How can a small helical protein grip a surface where aromatic rings and exposed backbone lie among charged side chains? It has to cover the rings while giving the polar groups partners to replace the water they lose. The target here is UDP-3-O-(3-hydroxymyristoyl)glucosamine N-acyltransferase from Micrococcales, and the binder is a 63-residue minibinder. All structures and binding outcomes below are computed predictions, and none comes from an assay.

Target sequence: MRRIPRKVEVEDEFGHVTRYVRHDNGEGYASPRASVHVDAVVEPGAYVEEGAHVAARARVGRYSWIDVDAVVGSGASIGAGVHVGRRGHVGAGARIGAHARLGHDVHVAPGAVVEPDEIVPSGTEVLPAVRRTAAAA

Starting binder: MTAEEIEKEYEKEFKKAKKEVKDKGLLRLYRANFIWFYENAEDEEDVEDLKELLEILKKLMKR

This is the structural model for those sequences.
Amino acid sequence: MRRIPRKVEVEDEFGHVTRYVRHDNGEGYASPRASVHVDAVVEPGAYVEEGAHVAARARVGRYSWIDVDAVVGSGASIGAGVHVGRRGHVGAGARIGAHARLGHDVHVAPGAVVEPDEIVPSGTEVLPAVRRTAAAA
Amino acid sequence: MTAEEIEKEYEKEFKKAKKEVKDKGLLRLYRANFIWFYENAEDEEDVEDLKELLEILKKLMKR
């Protein structure tokens, strides 16, 4: 297994270069201007953009993109290949299925679940599902 | 599939994605990931990364 570089630069089609630094926990990348908690896991090939916040114990799966100013709440789980759009908010403990795409300004309530491959339109509020199994029934 | 076969398919799909996908920011990251993982692939676990990157690209164009 080859070592993932400490730094990477990615150029867009207009010649703009964005720089990312490897996050120690998981070896994914984050902008120096992002806020990624040391206990968060950012997996290989994932990118966290400037202004984004990834809270303690959150997990960002392989190849996922946490866009500019997005928030991933504490203990939230982002699956592989997910895009969390600009200014998106993934609530604490929420679970985002692999390959889901969240548009800009999407708000996922704490503990809510987004299914794999789901396309969530921009501006949507995803509410928690009603749990079918009750502990005191 | 070999890494070379995956790369060939990836480039074919990427050309389609460039024409169909409006969000170019996402495409730049997918391409950067694929290029690095392809150029540094050493074993079968590395080939599995390439397969997943190809799958993600294909799903991006899904409607």

Every change is made in the binder, and each mutant is built from and compared with the running best, initially the starting design. Only improvements are carried forward.

Q: Binder N33, in helix 2, rests against target G45 and hydrogen-bonds to its backbone. Which direction does binding move with N33K?

A: Downward, in the prediction. The mutant cannot be placed reliably on the target. Lysine probably fits poorly where a short, neutral amide meets the backbone.

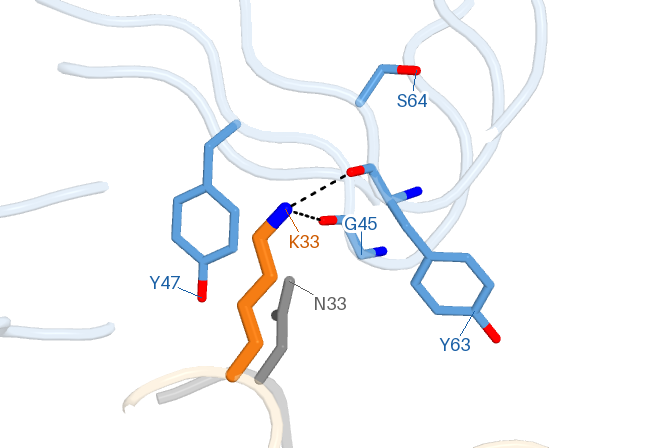
N33K near target G45, Y47 and Y63, with the old side chain gray, the new one orange and target residues blue. Dashes in these pictures mark polar contacts in a single prediction; the text counts only contacts that most of the models share.

Q: Binder D49, in helix 3, forms a salt bridge with target R62 and a hydrogen bond with target Y63. What does D49P do to binding?

A: It leaves predicted binding about unchanged. Proline gives up both bonds and only grazes target Y63, and binder K59 loses its packing against target D117. New contacts from binder W36 and D46 to target M1 may compensate.

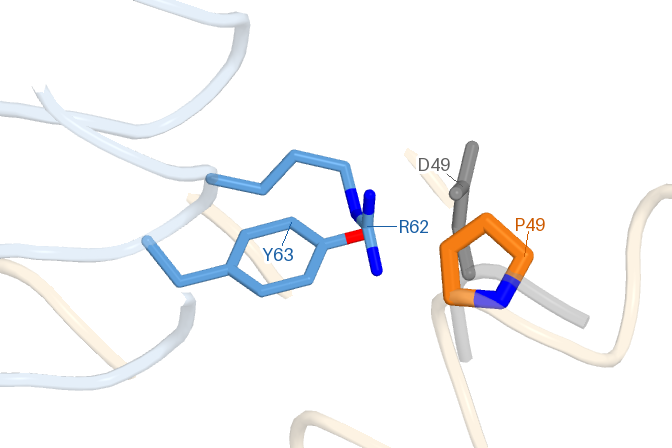
D49P beside target R62 and Y63.

Q: Binder L26, in helix 2, lies against target W65 and H83. How would you characterise the effect of L26M?

A: Neutral: modelled binding is essentially unaltered. Methionine touches the same rings, so one flexible nonpolar side chain apparently stands in for another.

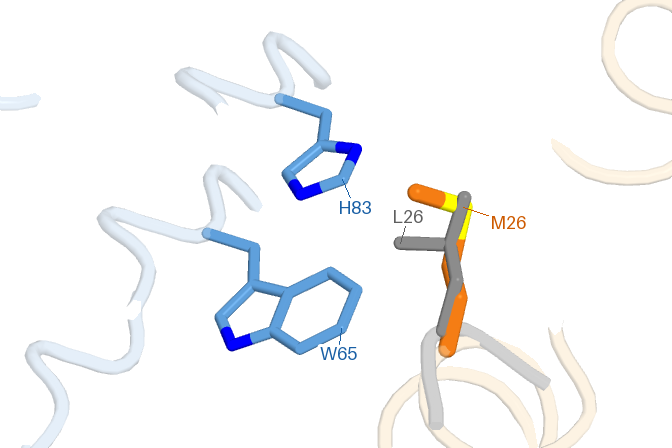
L26M beside target W65 and H83.

Q: Binder R28, in helix 2, touches target V10 and D12, hydrogen-bonds to target Y20 and pairs with target E49. Is R28V a gain, a loss or neutral?

A: Neutral, as computed. Valine keeps only the contact with target D12, suggesting that arginine's polar links add little net benefit.

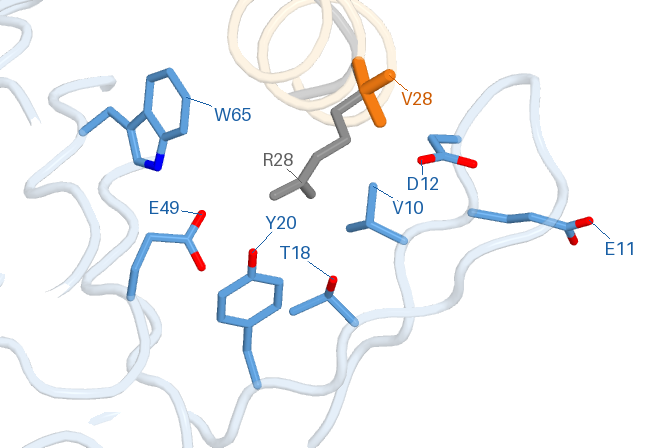
R28V with target V10, D12, Y20 and E49.

Q: Binder Y30, in helix 2, has no lasting contact with the target. Verdict on Y30Q?

A: Predicted to be beneficial, so this mutant becomes the running best. Glutamine has no regular partner either, and binder K59 loses its packing against target D117. The contacts do not explain the gain.

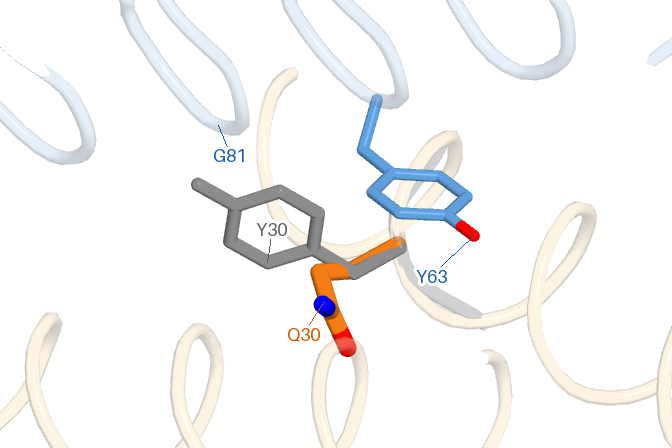
Y30Q near target Y63 and G81.

Q: Binder K59, in helix 3, leans on and hydrogen-bonds to target H99, and forms a salt bridge with target D117. True or false: K59A changes binding very little.

A: False; predicted binding deteriorates. Alanine merely brushes target R101, although binder F37 gains contact with target P44. Losing lysine's reach and positive charge is the likely cost.

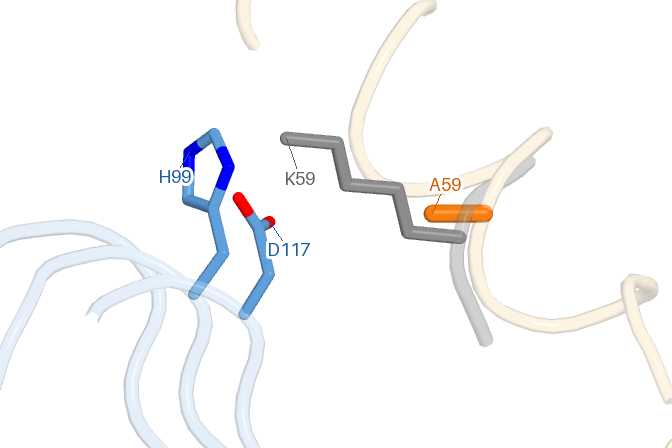
K59A with target H99 and D117.

Q: Binder K59 therefore still engages target H99 and D117. Which way does binding move with K59D?

A: Sharply downward, in the model. Aspartate makes only a backbone hydrogen bond with target R101, while binder L60 loses its own bond to that residue and binder L26 leaves target H83. A negative charge near target D117 plausibly turns attraction into repulsion, which would explain why it fares worse than alanine.

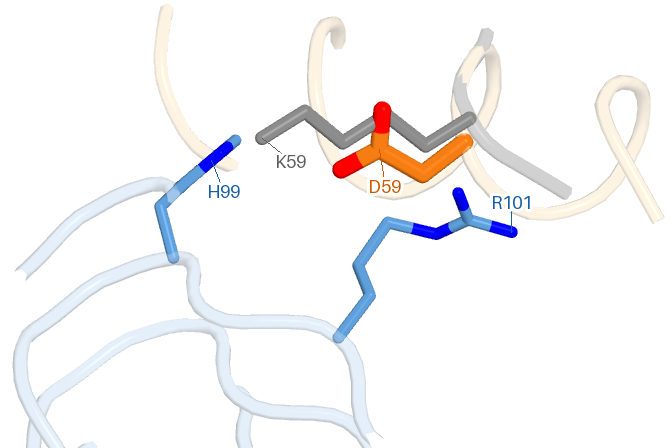
K59D near target H99 and R101, with the old binder laid onto the new pose.

Q: Binder L26 still sits against target W65 and H83. What does L26S do to binding?

A: It enhances predicted binding and is kept. Serine touches only target W65, but hydrogen bonds appear from binder D23 to target H83, binder Q30 to the backbone of target Y63, and binder N33 to target Y47. Binder D23 also escapes the like charge of target D67, while binder R28 loses its polar links. Unlike methionine, a small side chain may let helix 2 settle into a better position.

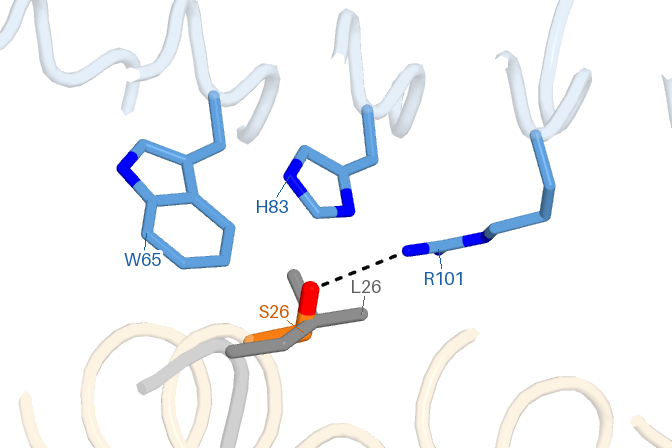
L26S with target W65, H83 and R101.

Q: Binder L53, in helix 3, rests on target Y63. How would you characterise the effect of L53R?

A: Very unfavourable: computed binding suffers greatly, and no dependable bound arrangement emerges. A long, charged side chain probably cannot be accommodated where leucine covers the ring.

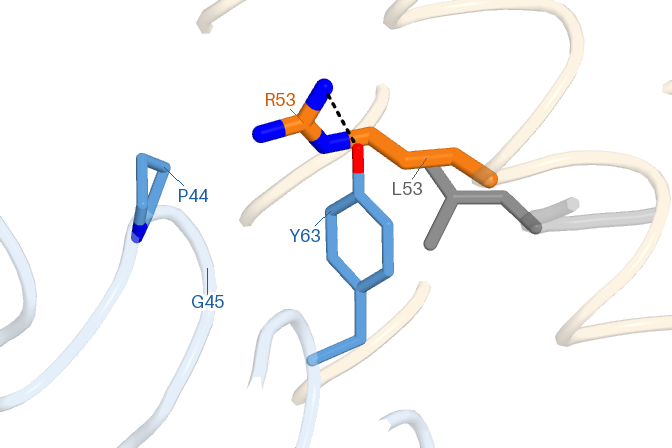
L53R near target P44, G45 and Y63.

Q: Binder I56, in helix 3, contacts target Y63, G81 and H99. Is I56V a gain, a loss or neutral?

A: A predicted gain, carried forward. Valine retains only target Y63. Binder E52 gains a salt bridge with target R62, binder E42 meets target R2, and binder K59 again presses against target D117, though binder F37 and D49 lose interactions with target Y63. Removing a methyl group may let neighbouring charges pair more closely.

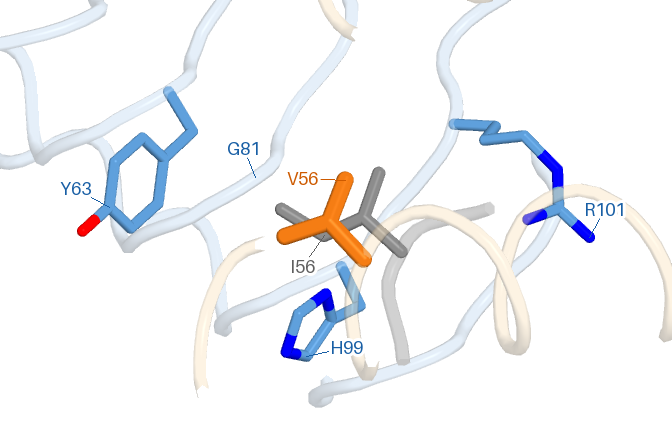
I56V with target Y63, G81 and H99.

Q: Binder E55, in helix 3, only skims target H99. Verdict on E55R?

A: Strongly detrimental, by prediction. Arginine lies against target H99 and pairs with target D117, but binder E52 loses its bonds to target R62 and Y63. The new salt bridge may pull the helix away from more useful ones, or compete with binder K59.

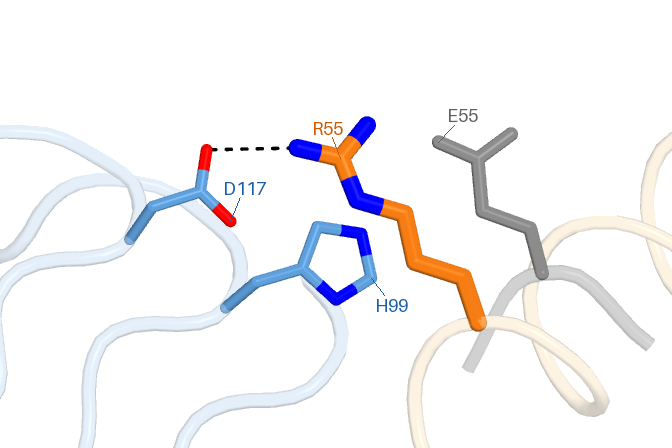
E55R beside target H99 and D117.

Q: Binder E48, in helix 3, has no consistent partner on the target. True or false: E48K changes binding very little.

A: True, as modelled. Lysine finds no partner either, which is probably why the charge reversal is tolerated.

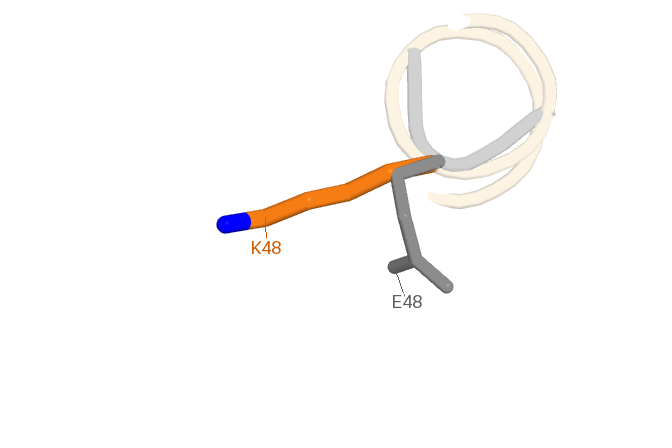
E48K, with no target residue close enough to be drawn.

Q: Binder W36, in helix 2, spreads across target R2, R3, I4 and P5. Which direction does binding move with W36L?

A: Upward, in the prediction, giving a new running best. Leucine contacts target P5 and Y29, and the neighbouring binder F37 now reaches target P44, G45 and Y63. The bulky indole may have kept that phenylalanine from seating.

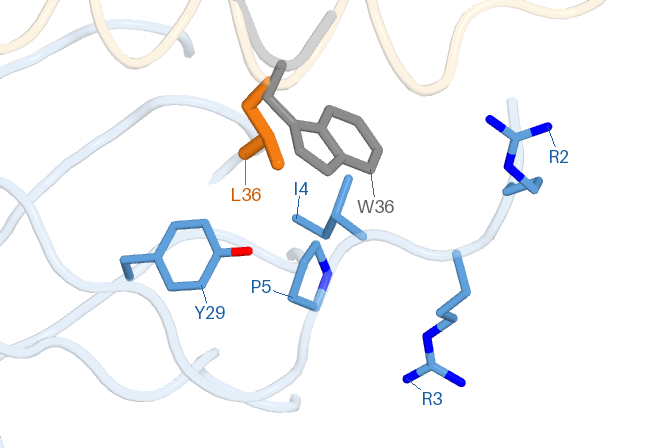
W36L with target R2, R3, I4, P5 and Y29.

Q: Binder L53 remains against target Y63. What does L53M do to binding?

A: It severely impairs predicted binding. Methionine still touches target Y63, but binder F37 no longer does. Since arginine also fails here, leucine's branched shape seems to matter as well as its nonpolar character, perhaps by organising the packing around this ring.

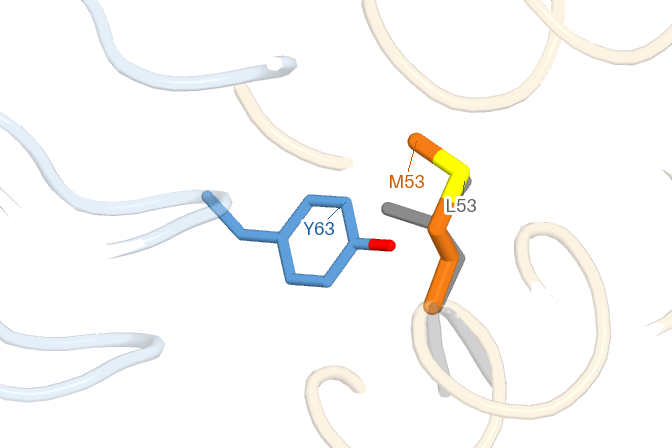
L53M beside target Y63.

Q: Binder N33 now nestles against target G45 and Y47, hydrogen-bonding to both. How would you characterise the effect of N33W?

A: Highly unfavourable in the model. Tryptophan keeps the backbone bond and adds contacts with target I4, Y29 and P44, yet loses the bond to target Y47, and binder F37 leaves target G45. Together with the lysine result, this suggests a site sized for a small polar group.

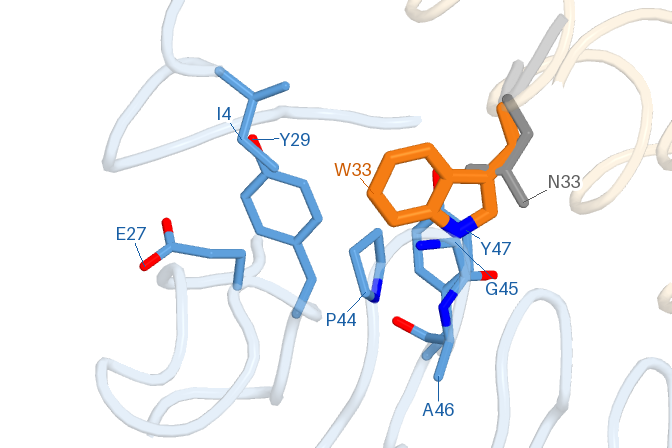
N33W among target I4, Y29, P44, G45 and Y47.

Q: Binder A32, in helix 2, touches target V10. Is A32G a gain, a loss or neutral?

A: A large predicted loss, with the binder's placement left uncertain. Glycine removes the contacting methyl group and tends to destabilise helices, and either effect could be responsible.

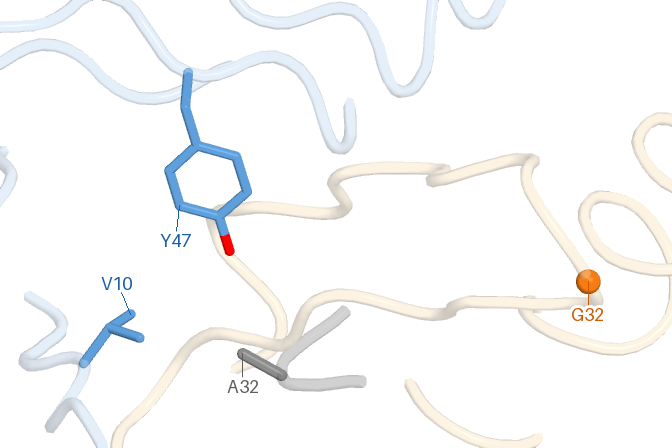
A32G near target V10 and Y47, with the mutant laid onto the earlier design's pose.

Q: Binder G25, in helix 2, makes only glancing contact with target W65. Verdict on G25N?

A: Predicted to be very detrimental. Asparagine presses on target W65 and binder D49 regains its bond to target Y63, but binder L36 leaves target Y29 and binder E42 leaves target M1. Added bulk at one end of the helix may lever the other end out of place.

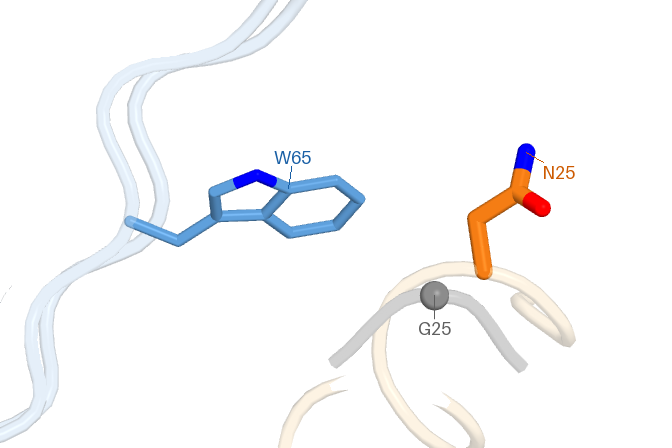
G25N beside target W65.

Q: Binder L29, in helix 2, sits among target V10, Y47 and W65. True or false: L29G changes binding very little.

A: False; computed binding deteriorates greatly, and the model finds no trustworthy way to seat the binder. Glycine probably leaves this hydrophobic patch uncovered while also loosening the helix.

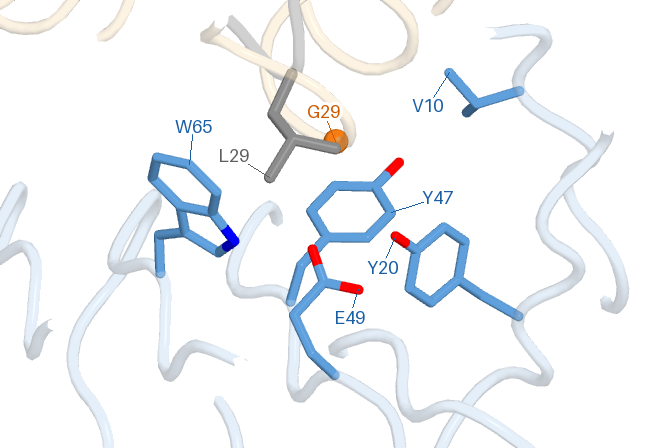
L29G with target V10, Y47 and W65.

Q: Binder K16, in helix 1, has no stable target contact. Binder R63, at the chain's end, touches target R101 and I119, hydrogen-bonds to the backbone of target H99 and pairs with target D117. Which way does binding move with K16E+R63Q?

A: Upward, as predicted, and both changes are kept. Binder E16 has no target partner either. Binder Q63 trades the salt bridge for a hydrogen bond to target R101 and keeps the other contacts, while binder E42 loses touch with target M1. Removing a positive charge beside target R101 may help, but neither change is tested alone, so neither can take the credit.

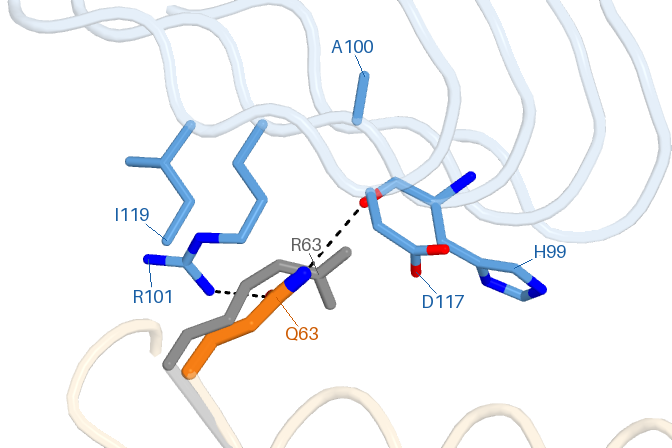
R63Q with target H99, R101, D117 and I119.

The overall best design carries K16E+L26S+Y30Q+W36L+I56V+R63Q. It is predicted to bind far better than the start, with a confidently modelled interface.

Final binder: MTAEEIEKEYEKEFKEAKKEVKDKGSLRLQRANFILFYENAEDEEDVEDLKELLEVLKKLMKQ

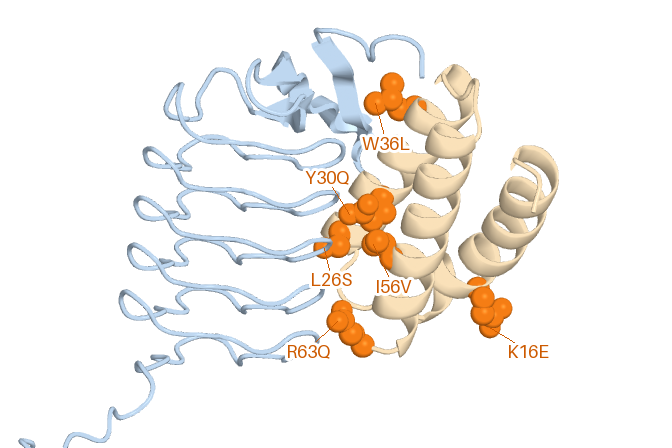
The final complex, with the target pale blue, the binder pale orange and side chains that differ from the start as orange spheres.

The predictions favour a closely fitted nonpolar centre: binder L29 and A32 against target V10, with L29 also covering target Y47 and W65, and binder F37, L53 and V56 around target Y63. Within it, they favour a small amide at binder position 33 to bond with target G45 and Y47. At the edge, they favour lysine at binder position 59 facing target D117, and an arrangement that keeps binder E52 paired with target R62. Binder positions 28, 48 and 49 tolerate the changes tried.

Modest size is often preferred, with glycine at binder position 25, serine at 26, leucine at 36 and valine at 56, apparently because neighbouring residues can then engage. The predictions argue against glycine at 29 or 32, long or bulky residues at 33, arginine or even methionine at 53, arginine at 55 and an acid at 59.